Client: Which surface of the target does this minibinder cover? The target is Cytolysin Src-1-like, from teleost fish.

Target sequence: MHWDQNAFSPSNSLRPAKMPENAEAVSATLTTNRNCTIELTNVTTGYCLINPKVYMSSGFCYHPPQPTVRTTKTEVCSFTKDDDTATGAVGVLTYDLFHMQSRVCSERMAIMFSVPYDYNFYKNWLGVGVFEVARACDKQLYNHMYKEKDFSKFVRSEASGSGVEYKAQHVDLRATMSNVGKSIIKVELYDKMGH

Starting binder: NLTKGELKMEEKKEKKLRKIYNAIHDVLLDFKVLKFKLEKNGDDPELIELVEDIVETIEAMEKEAWKPLYKTKHRIEKANQ

Predicted starting complex, target first:
């Protein structure tokens, strides 16, 4: 028997609407001209995403990442530039990959995003990868994914609409990023067996 | 900006919030594993649906515990920059 949330959570017409559940709706609530909304879908059957961490090189986390992303679920978070500044929304988000069958958590997925302020010199960039779980979510990880050319654990691409795919040992990541100031990233995580 | 005394109070608050969050999180993971095993074994669909309803309920509790924990951790991290 399913608990009916509408019966126990009556609407309050004097309150603002609840935060939307999809990336487009969340993006619409952001008022800056440089922000990034991430829609993360766990398509795996064997993993639960846990322990989110965020490093921001520029800007801040506006709609925080959800604490877990279980199988078949989609969760949304967002990041925005600092108000009244000539800055971007730039950083990296990580989730640990909890393997339910074994109860082992040995890998950490990472999403690097860069929505720069000055499009005369910079472009939107997206990176996705899988690292050992001990890999810190910090400035070094951001610099690694944004600047370095050792692609053994990640891929990156300019946001041009075609997206990226990173094929790891146990999972695959697919992601796209829109090439605009109010950017939307959509990331999907797949089991290797699910291909 | 937080004073030294305020930072100490935020760190104490974070520790308490983390205990609450961890307790919920651990139970949630146990039920997620239970659901996974029931599905893998092809168990009774009514039982699987019951466990799914339990998981959804506990997940909502975890999300509520997560909000103040995340805010408190953010204030501490910002104060230490």
């Amino acid at each position: 028997m399913h608990w009916d949330q509408n019966a126990f959570s009556p609407s309050n017409s004097l309150r603002p609407a609840k935060m939307p559940e999809n990336a487009e709706a969340v993006s619409a609530t952001l008022t800056t001209n440089r922000n990034c909304t991430i829609e993360l879908t766990n398509v795996t059957t064997g993993y639960c995403l846990i322990n989110p961490k965020v490093y921001m090189s520029s800007g801040f986390c506006y709609h925080p990442p959800q604490p877990t992303v279980r199988t078949t679920k989609t969760e949304v978070c967002s990041f925005t530039k600092d108000d009244d500044t000539a800055t971007g929304a730039v950083g990296v988000l990580t989730y640990d990959l909890f393997h339910m069958q074994s109860r082992v958590c040995s890998e950490r997925m990472a999403i690097m995003f860069s929505v720069p302020y000055d499009y005369n010199f910079y472009k939107n960039w997206l990176g996705v990868g899988v690292f050992e779980v001990a890999r810190a979510c910090d400035k070094q990880l951001y610099n690694h994914m944004y600047k370095e050319k050792d692609f053994s654990k990640f891929v990156r691409s300019e946001a041009s609409g075609s997206g990226v795919e990173y094929k790891a040992q146990h999972v695959d990541l697919r992601a796209t990023m829109s090439n605009v100031g109010k950017s939307i990233i959509k990331v999907e995580l797949y089991d290797k067996m699910g291909h | 900006n937080l004073t030294k005394g305020e930072l100490k109070m935020e760190e104490k608050k974070e520790k308490k919030l983390r205990k609450i969050y961890n307790a919920i999180h651990d139970v949630l993971l146990d039920f997620k594993v239970l659901k996974f095993k029931l599905e893998k074994n092809g168990d009774d669909p009514e039982l699987i649906e019951l466990v799914e309803d339990i998981v959804e309920t506990i997940e909502a509790m975890e999300k509520e515990a997560w909000k103040p924990l995340y805010k408190t951790k953010h204030r501490i991290e910002k104060a230490n920059q």

Consultant: Its two helices lie across a proline-rich loop and a neighboring hydrophobic patch, bordered by the target's Arg70, Glu75 and Arg103. All structures and outcomes here are computed predictions, not assay measurements. Each mutant carries substitutions in the binder and is compared with the parent sequence, meaning the best design so far.

Client: How does Glu52 to Lys with Glu62 to Trp fare?

Consultant: Far worse, by prediction, with no reliable placement on the target. Glu52 normally forms a salt bridge with target Arg70, while Glu62 rests on target Pro67 and hydrogen-bonds to Thr68. Either charge reversal or added bulk could be responsible.

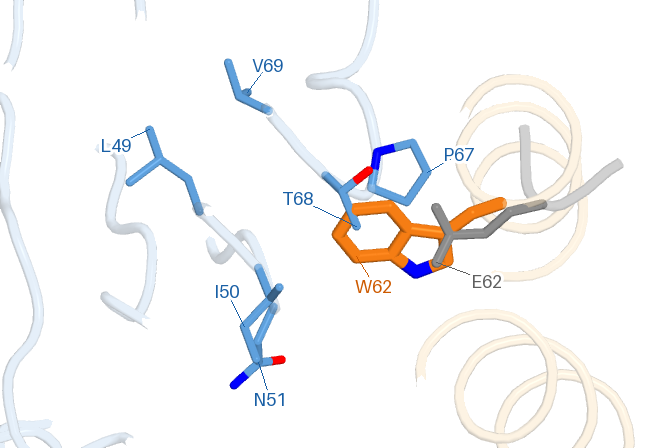
Glu62 to Trp on the parent's pose near target Pro67 and Thr68, with the old side chain gray, the new orange and target residues blue. Each close-up shows one of several predicted models, with close polar atoms joined by dashes; some don't hold up in repeat predictions, and the text doesn't count them.

Client: Would Leu29 to Gln with Asp30 to Tyr make the binder better?

Consultant: Probably not; it looks much worse and has no dependable pose. Leu29 lies against target Phe98, and Asp30 pairs with target Arg103, so a hydrophobic contact and a salt bridge are probably sacrificed together.

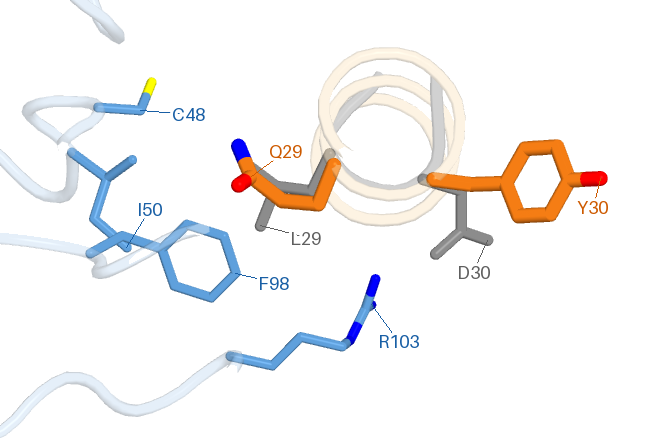
Leu29 to Gln and Asp30 to Tyr on the parent's pose, near target Phe98 and Arg103.

Client: Evaluate Glu59 to Gln with Glu62 to Met.

Consultant: It probably underperforms the parent sequence badly, and its placement is uncertain. Gln lacks the charge for Glu59's salt bridge to target Arg70, and Met is ill suited to Glu62's hydrogen bond with target Thr68. Either could matter.

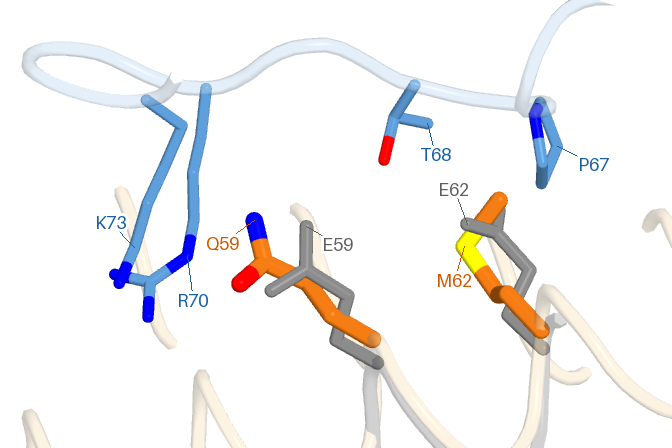
Glu59 to Gln and Glu62 to Met on the parent's pose, near target Thr68 and Arg70.

Client: Rate Val33 to Asn as positive, negative or null for affinity.

Consultant: Strongly negative, as predicted, with no convincing pose. Val33 nestles among target Phe98, Met100 and Arg103, where a polar amide would presumably shed water without adequate compensation.

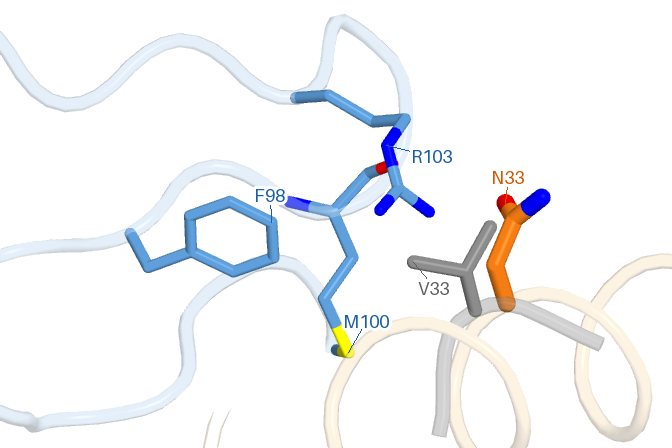
Val33 to Asn on the parent's pose, near target Phe98, Met100 and Arg103.

Client: How would Lys63 to Leu change engagement with the target?

Consultant: It is predicted to weaken it. Lys63 leans on target Pro67 and forms a salt bridge with Glu75. Leu only grazes target Gln66 and Pro67, suggesting that reach and positive charge count here.

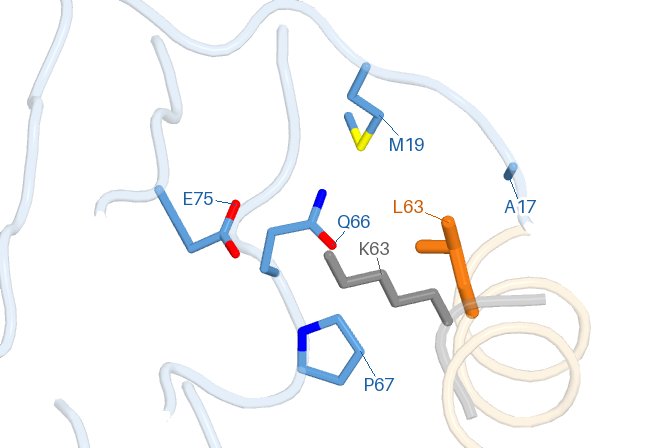
Lys63 to Leu near target Gln66, Pro67 and Glu75.

Client: How does Glu52 to Lys fare alone?

Consultant: Far worse in the predictions, again without a reliable pose. It puts a like charge where target Arg70 has an acidic partner, and does harm even with binder Glu62 intact.

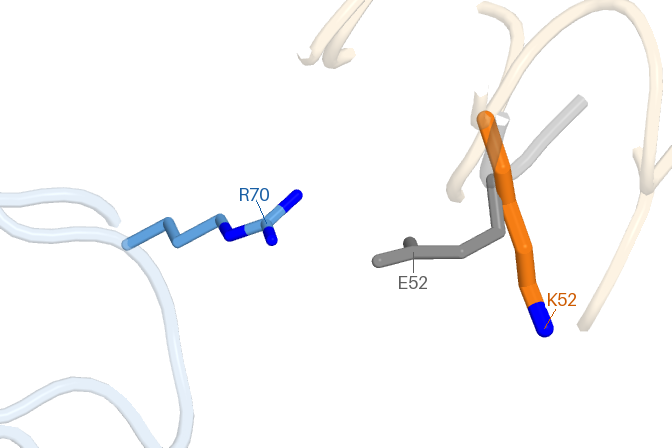
Glu52 to Lys near target Arg70.

Client: Would Tyr21 to Lys with Asp30 to Ser help?

Consultant: Probably not; it looks far worse, and no clear complex emerges. It removes both the ring against target Pro67 and the acid paired with target Arg103, so their costs cannot be separated.

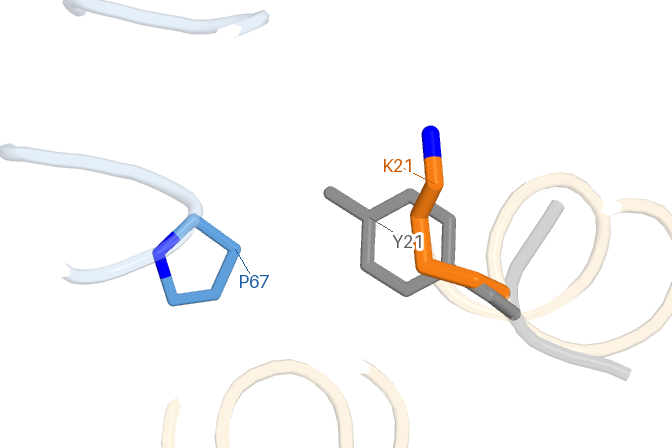
Tyr21 to Lys on the parent's pose, near target Pro67.

Client: Evaluate Glu52 to Ala.

Consultant: It probably falls far short of the parent sequence, with its position unresolved. Ala adds no repulsion, so losing the salt bridge to target Arg70 appears costly in itself.

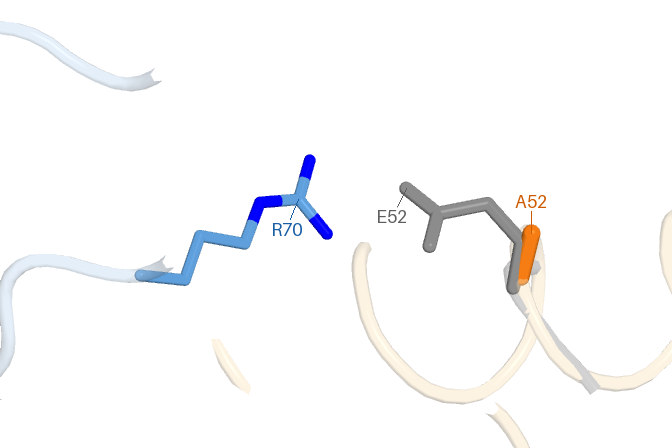
Glu52 to Ala near target Arg70.

Client: Rate Glu52 to Arg with Lys63 to Asn for affinity.

Consultant: Negative, by prediction, and without a trustworthy pose. Neither new side chain has the charge for the original salt bridges, to target Arg70 and Glu75 respectively. The contacts don't explain why the penalty is milder than for Lys52 or Ala52 alone.

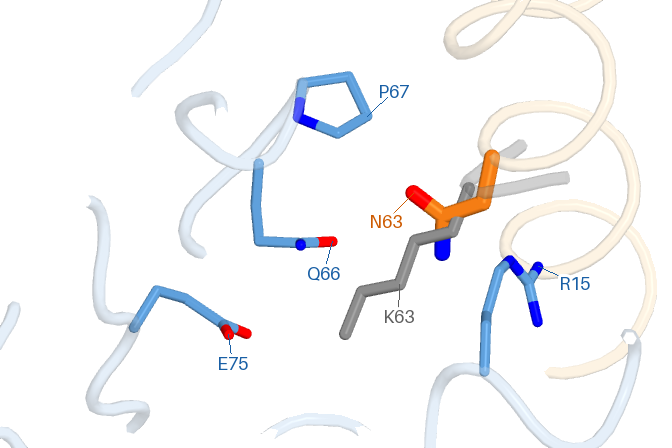
Lys63 to Asn near target Gln66, Pro67 and Glu75.

Client: How would Lys63 to Arg with Tyr70 to Met change engagement?

Consultant: It is predicted to strengthen it greatly, and this mutant becomes the parent sequence. Arg63 keeps the contacts with target Pro67 and Glu75, adding packing against Gln66 and a hydrogen bond to Thr68's backbone. Met70 touches target Pro64, whereas Tyr also covers Pro65. The binder shifts, its Glu56 losing a salt bridge to target Arg70 and its Glu59 escaping the like charge of target Glu75. Arginine's broad, hydrogen-bonding tip plausibly helps, but neither substitution is isolated.

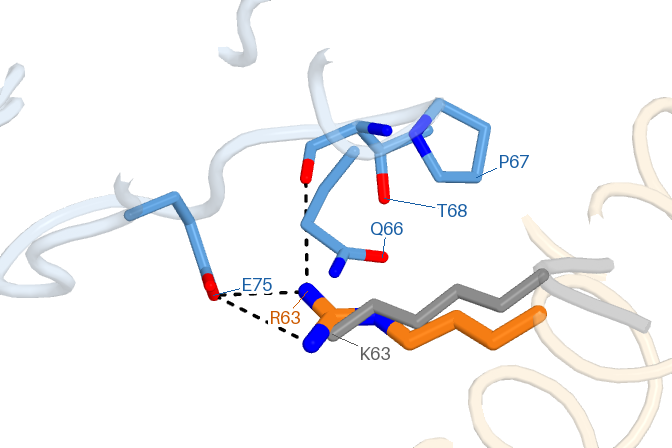
Lys63 to Arg near target Gln66, Pro67, Thr68 and Glu75.

Client: How does His25 to Asn with Leu29 to Arg fare?

Consultant: Much worse, as modelled, with no credible docking. His25 touches target Ile50, and Leu29 now spans target Ile50 and Phe98. A smaller polar group and a charge probably suit this greasy patch poorly.

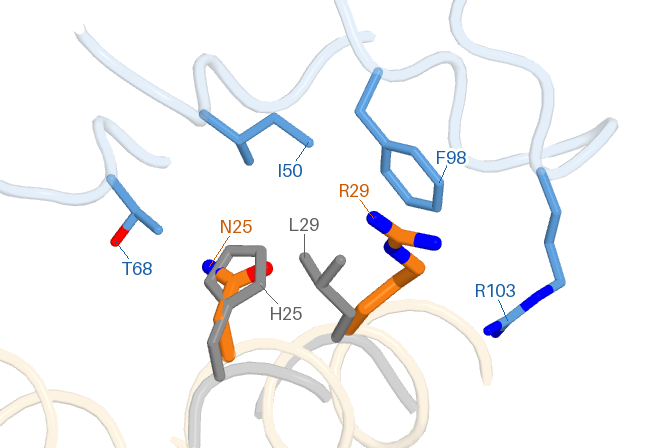
His25 to Asn and Leu29 to Arg on the parent's pose, near target Ile50 and Phe98.

Client: Would Phe36 to Ser with Arg63 to Lys improve the binder?

Consultant: Probably not; it looks far worse. Phe36's packing against target Met100 and Gln101 gives way to hydrogen bonding with Gln101, and the pose shifts. Lys63 retains target Pro67 and Glu75, but loses Gln66 and Thr68 and sits near the like-charged target Lys18. Both substitutions may contribute.

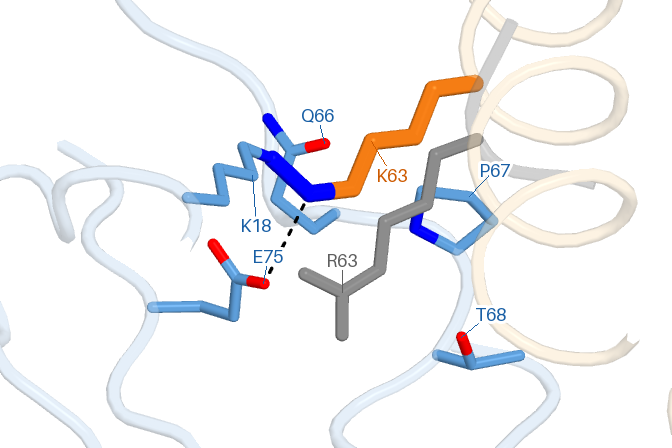
Arg63 to Lys near target Lys18, Gln66, Pro67, Thr68 and Glu75.

Client: Evaluate Leu29 to Lys.

Consultant: It probably underperforms the parent sequence by a wide margin and cannot be placed reliably. This single substitution suggests that target Ile50 and Phe98 need a nonpolar partner, consistent with the Gln29 and Arg29 mutants.

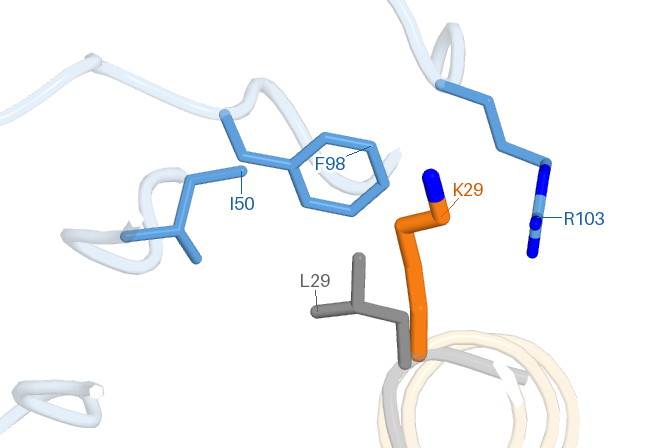
Leu29 to Lys on the parent's pose, near target Ile50 and Phe98.

Client: Rate Lys32 to Ile for affinity.

Consultant: Strongly positive, by prediction, so Ile32 joins the parent sequence. Lys32 touches target Cys48 and hydrogen-bonds to Thr68, but also brings its charge up against target Arg70. Ile fits against target Arg70 and Met100, while binder Leu28 gains contact with target Thr68. Less repulsion and new nonpolar packing probably outweigh the lost hydrogen bond.

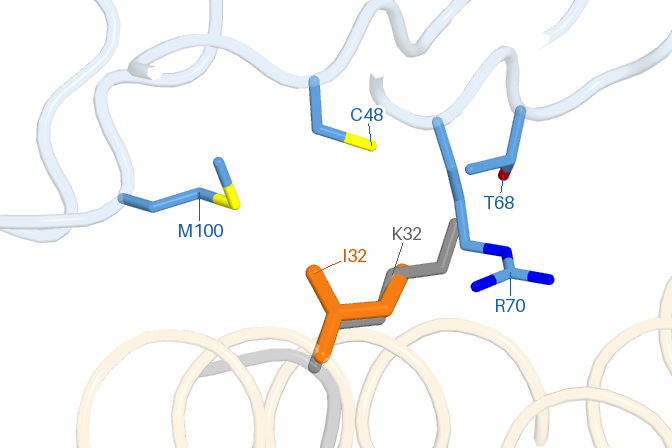
Lys32 to Ile near target Cys48, Thr68, Arg70 and Met100.

Client: How would Phe36 to Tyr with Trp66 to Ser change engagement?

Consultant: It is expected to weaken it. Tyr36 preserves the packing against target Met100 and Gln101. Trp66 covers target Pro52 and Pro67 and hydrogen-bonds to Pro65's backbone, whereas Ser merely brushes Pro67. The binder shifts into contact with target Arg15, and its Arg63 loses polar links to target Gln66, Thr68 and Glu75.

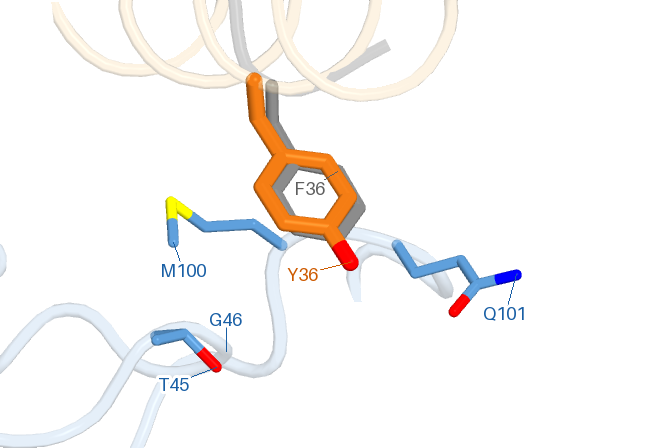
Phe36 to Tyr near target Met100 and Gln101.

Client: How does Trp66 to Ser fare by itself?

Consultant: Far worse, as computed. The proline packing and Arg63's polar links again disappear, and new salt bridges from binder Asp53 and Glu56 to target Arg15 do not compensate. The large indole probably holds this helix in place. Tyr36 seems to soften the loss, though its contacts don't show why.

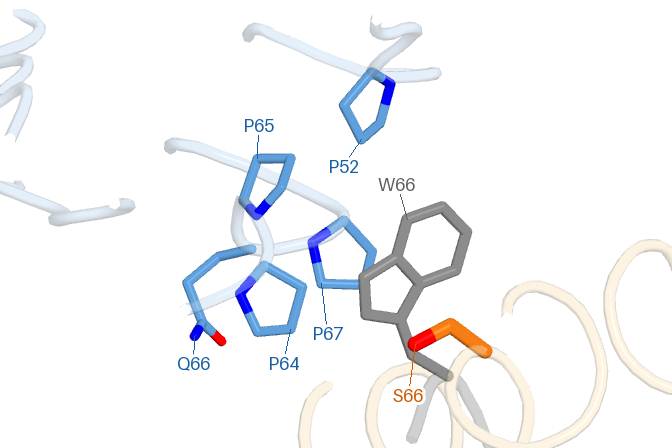
Trp66 to Ser near target Pro52, Pro65 and Pro67.

Client: Would Asp30 to Glu make the binder better?

Consultant: Probably not; it looks about the same, so Asp30 stays. Both acids form a salt bridge with target Arg103, which apparently accommodates the extra length.

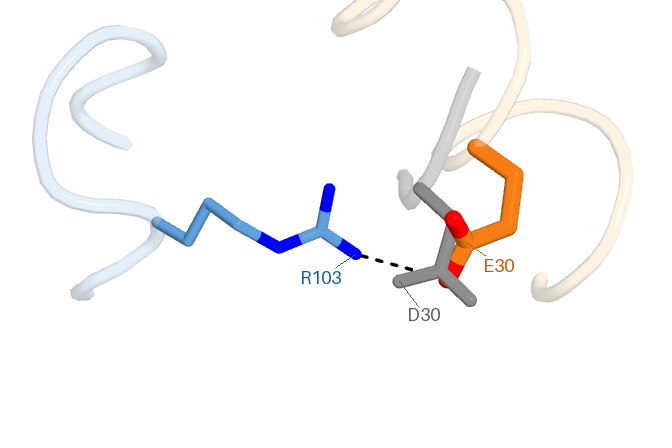
Asp30 to Glu near target Arg103.

Client: Which design comes out best overall?

Consultant: The one carrying Lys32 to Ile, Lys63 to Arg and Tyr70 to Met. It is predicted to be far better than the start, with a confidently modelled interface.

Its sequence: NLTKGELKMEEKKEKKLRKIYNAIHDVLLDFIVLKFKLEKNGDDPELIELVEDIVETIEAMEREAWKPLMKTKHRIEKANQ

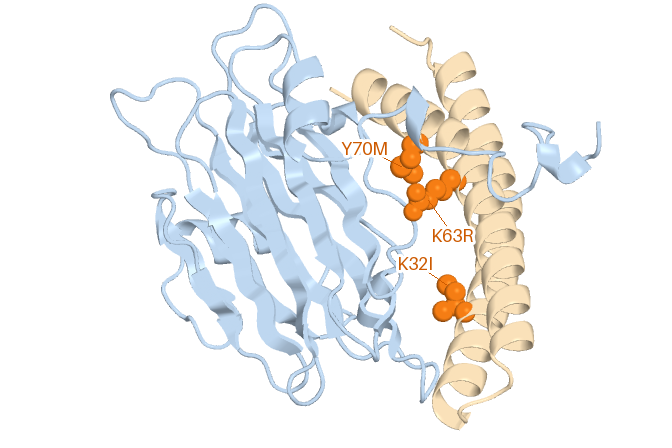
The final complex, with the target pale blue, the binder pale orange and the substituted side chains as orange spheres.

Client: What does this target want from a binder?

Consultant: On the binder's first helix, the predictions favor nonpolar side chains: Leu29, Ile32, Val33 and probably an aromatic residue at 36, together covering target Ile50, Phe98 and Met100. Either acid at binder position 30 suits target Arg103.

On the second helix, they favor Glu52 facing target Arg70, Trp66 on the target's prolines, and a long positive side chain at 63 reaching target Glu75, best seen as Arg63 alongside Met70. The binder's Tyr21, His25, Glu59 and Glu62 look worth keeping, though that evidence comes only from paired substitutions.

The predictions argue against polar or charged groups at binder positions 29 and 33, positive charge at 32 or 52 beside target Arg70, removing the acid at 52, and trading Trp66 for a small side chain.